Scientist: The target is a BTB domain-containing protein from Fomitopsidaceae.

Target sequence: MPNTSTQADRFEGVSTTGGHQSPQRHERFYFPDGNVIFRAEDVLFNVHCYFFQQYSRGLAGMFIAAQRDPVEGSSDENPITLVQTSAVDFSRLLCIIYPHSFAEAELTTTEEWTSVLRLAHRWQSDSIVDLVTNTLPRIASLVDQIALARQYELSGIIGPAARLLCIRAEPLSLTETRRLGADAGHAIWRLRERYRSGWNNRAAVVQEGDERLMQAFDELKLDST

Starting minibinder: MSRRERALERAYETLTTLYERYEEFASAVKSGRATDEELDRAEREAHAAEKEWDDARERVARR

Predicted complex (target, then binder):
């Protein structure tokens, strides 16, 4: 009979802060003409469902699951709650949907684009994943490109980034090795050793290295250190 | 569009161009149509471009 500890007020502030605060409207993404209200953490957003219905199966499924009688998302008091979604991550996704400027991207850092990628991947928004995939090579470090491409299964990133790591002058730093993980870092180190042991090996590694790199990274994904 | 963002785009374009040239020289060395010295030069240019790209990314990230 597990009813008992709901009144356990002996706490370290965990149970009272996590899910009972009155939410606040987002300063920017609470549009007067919006037609669906979301809640992420303690933040309310009033936006347009059309854009979310146009995205992948995961977003459409979320709307279908939330469209009951009465319709969720119709008021501040009955929002669609985005579980496991930070208000910051959702705000950054909304920067893509509602840009401040068509001439200049508002998001500029790997951290910001990772927020977008996390949600686009979760909600199977293929066009947004493609946007991130086309953006990361320009803005993210080589090791961040590889780590994110492995985590989110992005195509076309790992080979080019790993080749650059193999030819660059500086070996992986300790921080870079930790970011990649021991198995991927070891694979890069081994390829750099072969690349730098002689010009014949260097030319061969560059031309044949894509297959070896992809095999090594595929094995590492399966081996999950 | 910010000046730092334009600099980042140029640094990235230079990097990709020099990486493509490096690959061309690697293929040419393998087929005997280029020398080790030409490949070494292409490598040094790609290294310099990567450093410039790293610096440009850091300058943008500070904003």
């Amino acid at each position: 009979m597990p009813n008992t500890s709901t009144q356990a007020d002996r706490f370290e502030g965990v149970s009272t802060t996590g899910g009972h605060q009155s939410p606040q409207r987002h300063e920017r993404f609470y549009f007067p003409d919006g037609n669906v209200i979301f809640r992420a953490e303690d933040v309310l957003f009033n936006v347009h469902c059309y854009f979310f219905q146009q995205y992948s199966r995961g977003l459409a499924g979320m709307f279908i699951a939330a469209q009951r009688d009465p319709v969720e998302g119709s008021s501040d008091e009955n929002p669609i709650t985005l579980v496991q979604t930070s208000a910051v991550d959702f705000s950054r996704l909304l920067c893509i949907i509602y840009p401040h400027s068509f001439a200049e991207a508002e998001l500029t850092t790997t951290e910001e684009w990772t927020s977008v990628l996390r949600l686009a991947h979760r909600w199977q928004s293929d066009s947004i994943v493609d946007l991130v995939t086309n953006t990361l090579p320009r803005i993210a470090s080589l090791v961040d490109q590889i780590a994110l491409a492995r985590q989110y299964e992005l195509s076309g990133i790992i080979g080019p980034a790993a080749r650059l790591l193999c030819i660059r002058a500086e070996p992986l730093s300790l921080t870079e090795t930790r970011r990649l993980g021991a198995d991927a870092g070891h694979a890069i180190w081994r390829l750099r050793e072969r690349y730098r042991s002689g010009w014949n090996n260097r030319a061969a590694v560059v031309q044949e290295g894509d297959e070896r790199l992809m095999q090594a990274f595929d094995e590492l994904k399966l081996d999950s250190t | 569009m910010s000046r730092r963002e334009r600099a980042l785009e140029r640094a990235y374009e230079t990097l990709t161009t020099l990486y493509e040239r490096y690959e061309e020289f690697a293929s040419a060395v393998k087929s005997g149509r280029a020398t080790d010295e030409e490949l070494d030069r292409a490598e040094r240019e790609a290294h310099a471009a990567e450093k410039e790209w790293d610096d440009a990314r850091e300058r943008v990230a500070r904003r």

All structures and outcomes here are computed from models of the interface, not measured.

What does Y12E do to the binder?

Colleague: Predicted binding is greatly reduced. Y12, in helix 1, lies against target P137 and R138, and with glutamate there is no reliable placement of the binder. A charge complementary to arginine apparently cannot replace the ring's broad packing surface.

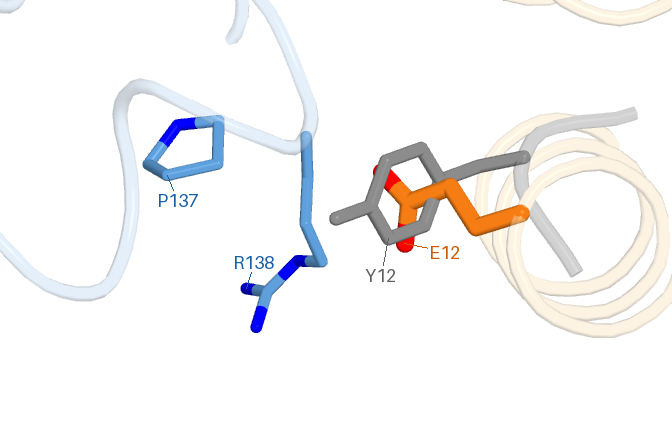
Y12E, with the old side chain gray, the new one orange, and target P137 and R138 blue. Dashes in these pictures mark polar contacts in a single prediction; the text goes by what most predictions agree on, which may be fewer bonds.

Scientist: And R57M, in helix 2?

Colleague: That candidate ranks far worse. R57 rests along target I139, A140 and S141, while the methionine version has no convincing bound arrangement. Methionine is also long and flexible, so arginine's charged tip may matter.

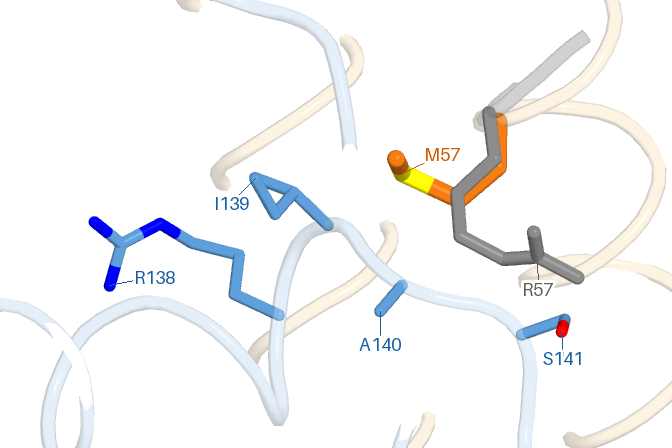
R57M laid onto the earlier pose, beside target R138, I139, A140 and S141.

Scientist: What about A26G/R57E/A61K?

Colleague: It is expected to be a much weaker binder, with an uncertain pose. Originally A26 meets target V206, and A61 grazes target T109. Glycine may loosen helix 1, and R57E reverses a charge, but their effects can't be separated.

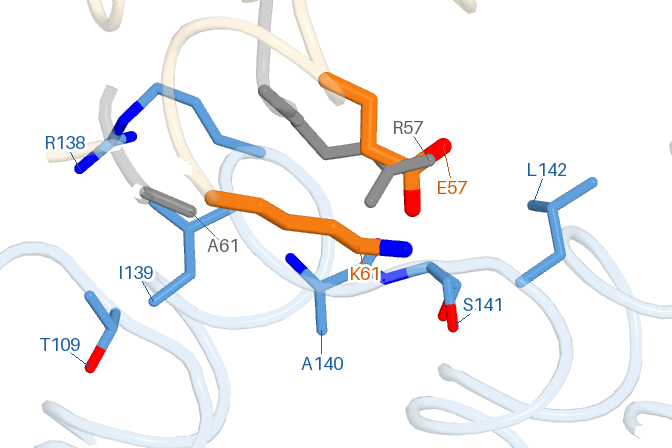
R57E and A61K overlaid on the earlier pose, near target T109, I139, A140 and S141.

Scientist: How does E5K/E9D/Y12T fare?

Colleague: Far worse than the running best, and it can't be placed reliably. E5K could relieve repulsion from target E104, but E9D shortens a side chain touching target R138, and Y12T removes the neighbouring ring. Lost packing may outweigh any electrostatic benefit.

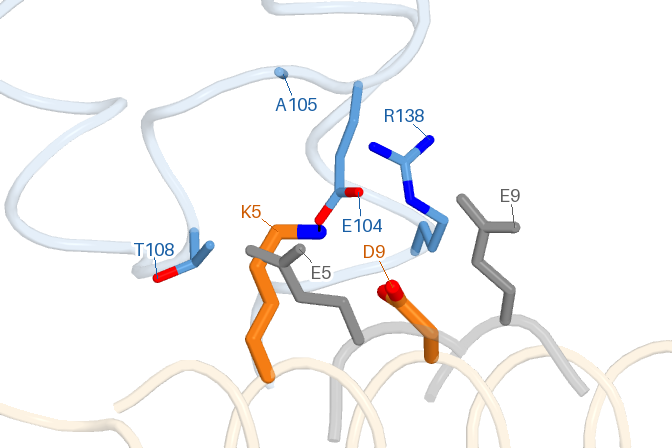
E5K and E9D with target E104, A105, T108 and R138.

Scientist: What happens with R57L?

Colleague: It is expected to reduce affinity sharply, and no dependable pose emerges. Leucine is shorter than arginine, branched and uncharged, so hydrophobicity alone seems insufficient along target I139 to S141.

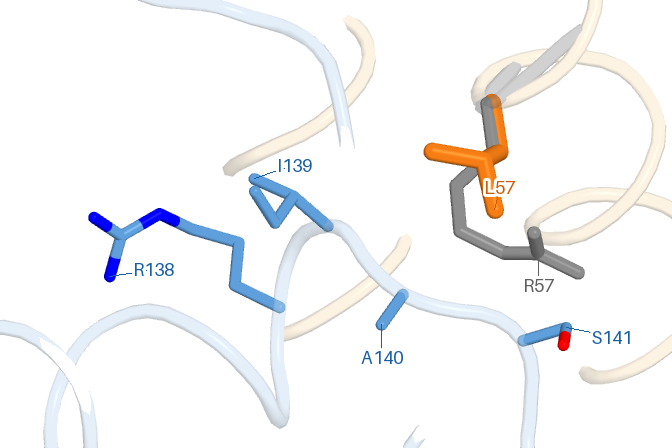
R57L superposed on the earlier pose, with target R138 to S141.

Scientist: And an aromatic there, R57F?

Colleague: A much poorer predicted binder, again without a clear pose. Methionine, leucine and phenylalanine differ in shape but all lack arginine's polar, charged end. That suggests it matters, although R57's packing contacts don't show why.

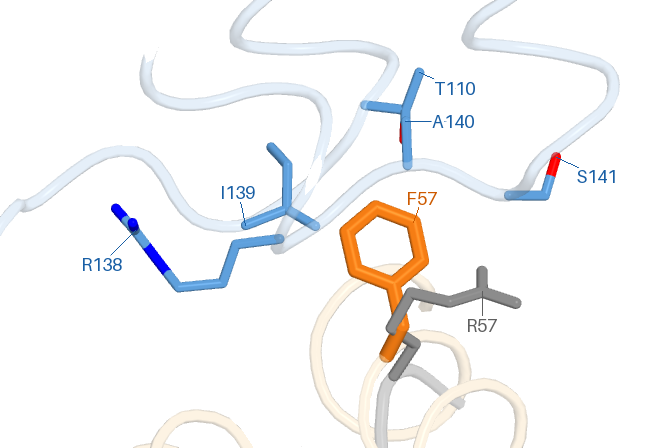
R57F laid onto the earlier pose, near target T110 and R138 to S141.

Scientist: What does L15Q/D36W/L39D give?

Colleague: Predicted binding is reduced. Position 15 still only brushes target L164, position 36 still meets target W199, and D39 trades packing for a salt bridge with target R202. However, binder Y19 and Y22 lose their hydrogen bonds to target R163 and Y195, and Y22 shifts from target I167 to R202. That rearrangement may cost more than the new contacts return.

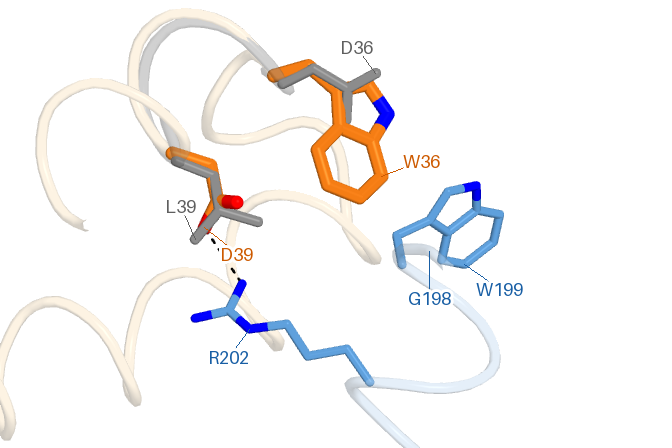
D36W and L39D near target G198, W199 and R202, with the old binder laid onto the new pose.

Scientist: How about Y12L?

Colleague: It ranks far worse, leaving the binding mode unresolved. With neither glutamate nor leucine standing in for tyrosine, target P137 and R138 probably favor a flat aromatic face.

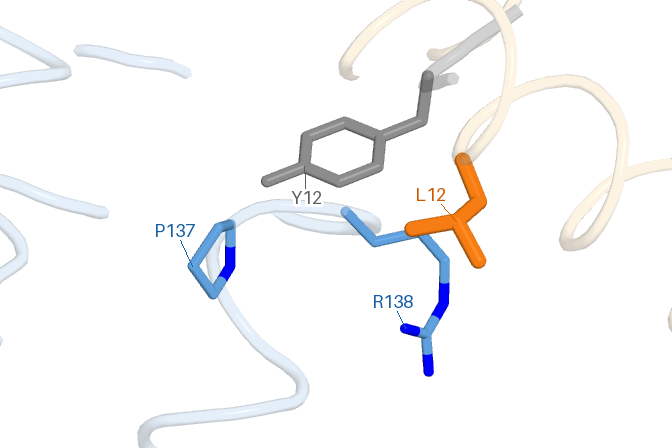
Y12L overlaid on the earlier pose, against target P137 and R138.

Scientist: And Y22F, in helix 1?

Colleague: Predicted binding is improved, making this the running best. The ring stays against target I167 and V206, while the hydrogen bond to target Y195 goes. Perhaps that bond doesn't repay the cost of taking a hydroxyl out of water in such a greasy spot.

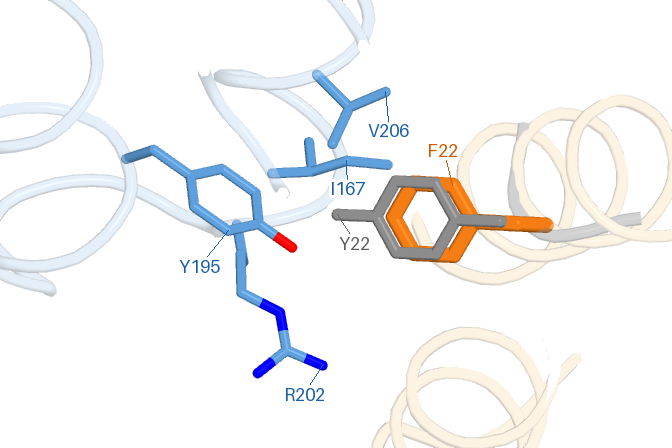
Y22F among target I167, Y195, R202 and V206.

Scientist: With F22 carried forward, what does L39M/E50K/V60I do?

Colleague: This candidate is expected to be a far weaker binder, and its placement is uncertain. In the running best, L39 skims target R202 and A203, E50 lies against target R168, and V60 meets target T108. Lysine could be repelled by that R168, though E50K isn't tested alone.

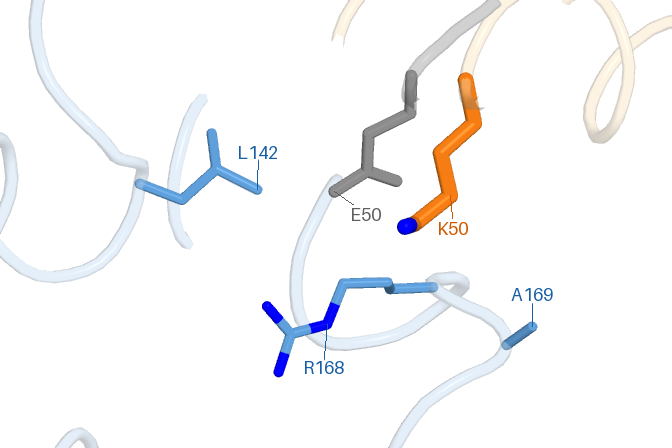
E50K superposed on the earlier pose, near target L142, R168 and A169.

Scientist: What about L39P?

Colleague: It ranks worse. Position 39 now sits against target W199, and new contacts include a salt bridge from binder E9 to target R138. Those gains don't explain the decline; proline may strain helix 2.

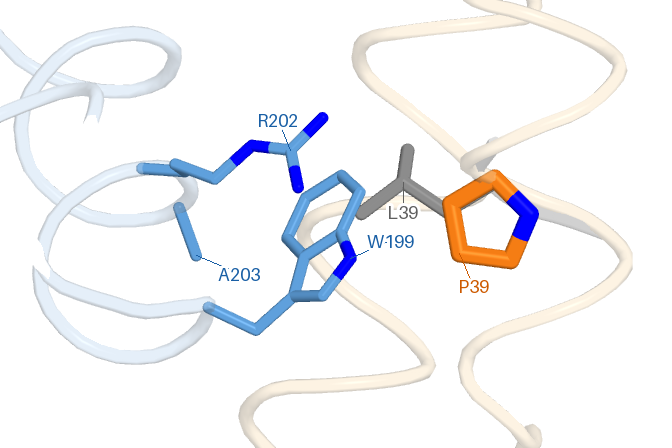
L39P with target W199, R202 and A203.

Scientist: And K30E/L39D/A61Q?

Colleague: Predicted binding is greatly reduced. Q61 gains hydrogen bonds to target T110 and the I139 backbone, but K30E loses one to target Q207, and binder F22 leaves target V206. D39 pairs with target R202 while binder D40 and E43 lose their salt bridges to it, so the added acid may merely compete with them.

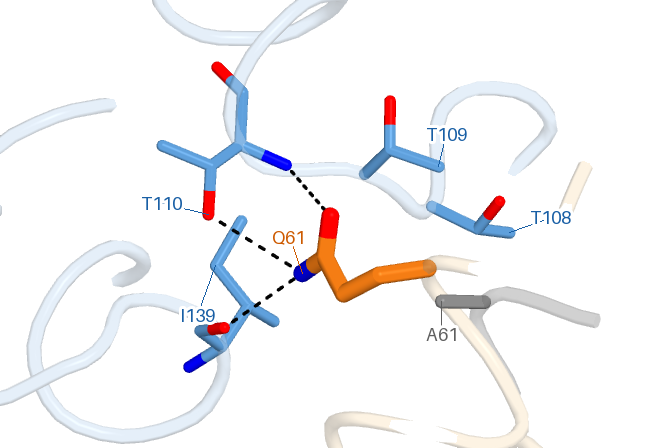
A61Q with target T108, T109, T110 and I139.

Scientist: How does Y19L/E43W/R57E compare?

Colleague: It is a much poorer predicted binder, with no trustworthy pose. Y19 had hydrogen-bonded to target R163 and covered target L164 and I167, while E43 had hydrogen-bonded to target Y195 and paired with target R202. The replacements can't reproduce that chemistry, and R57 goes too, so any of them could contribute.

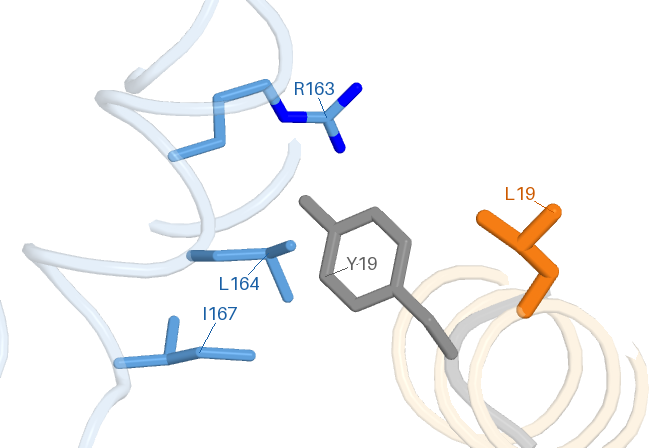
Y19L laid onto the earlier pose, beside target R163, L164 and I167.

Scientist: What does A26K do?

Colleague: The substitution is expected to reduce affinity greatly. In the running best, alanine sits against target A203. Lysine reaches target V206 and forms a salt bridge with target D210, but binder F22 loses its contact with that valine, and binder E23 ends up near the like-charged D210. The longer side chain seems to disturb a close fit.

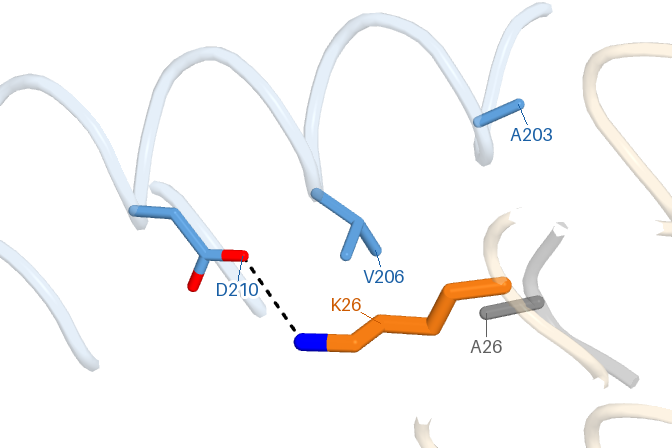
A26K with target A203, V206 and D210.

Scientist: And S2A/L8R/E9I, early in helix 1?

Colleague: It ranks far worse, and the modelled arrangement is unreliable. Beforehand, S2 touches target E104, L8 rests on target I139, and E9 grazes target R138. Adding arginine and removing an acid near that R138 could create repulsion, though no substitution is isolated.

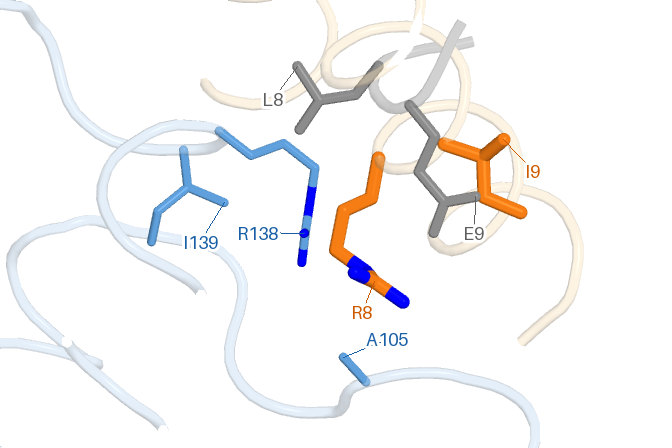
L8R and E9I overlaid on the earlier pose, near target A105, R138 and I139.

Scientist: What about S2H/L8H/H47N?

Colleague: It is expected to be a stronger binder and becomes the running best. H2 adds a hydrogen bond to target E104. H8 keeps leucine's contact with target I139, and also lies against target R138 and hydrogen-bonds to its backbone. In helix 2, N47 retains the hydrogen bond to target I167's backbone and the contact with target R168, but leaves target A169. Elsewhere, binder L15 settles against target L164, and binder E50 moves from target R168 to L142. The added hydrogen bonds plausibly help, but the credit belongs to the whole set.

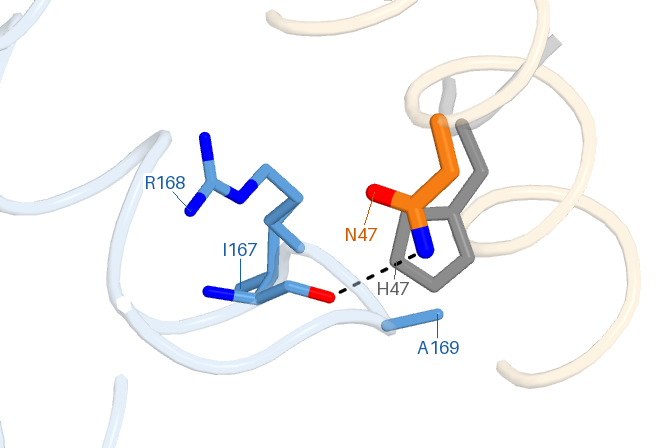
H47N with target I167, R168 and A169.

Scientist: Which design is best overall?

Colleague: The one carrying S2H/L8H/Y22F/H47N, a far better predicted binder than the start, with a confidently modelled interface.

Final sequence: MHRRERAHERAYETLTTLYERFEEFASAVKSGRATDEELDRAEREANAAEKEWDDARERVARR

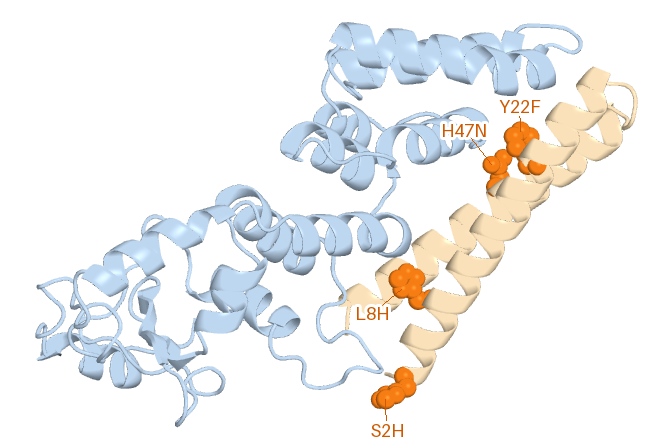
The final complex, with the target pale blue, the binder pale orange, and the S2H/L8H/Y22F/H47N side chains as orange spheres.

Scientist: So what does this target want from a binder?

Colleague: Around target P137 to L142, the predictions favor tyrosine at binder position 12 and arginine at 57. Binder H8 and W53 add packing and hydrogen bonds to target R138's backbone, though W53 is never varied, and H2 reaches target E104.

Across target L164, I167 and V206, they favor the binder rings Y19 and F22, the latter without a hydroxyl, beside a small alanine at 26. Polar side chains complete the modelled interface: D40 and E43 for target R202, K30 for target Q207, and a hydrogen-bonding residue at 47 for target I167's backbone.

They disfavor aliphatic or acidic replacements at 12, hydrophobic ones at 57, lysine at 26 and proline at 39. Less certainly, since the evidence comes from combined substitutions, they argue against positive charges at 8 and 50 and another acid at 39. A new salt bridge is no predicted gain here when established contacts are lost alongside it.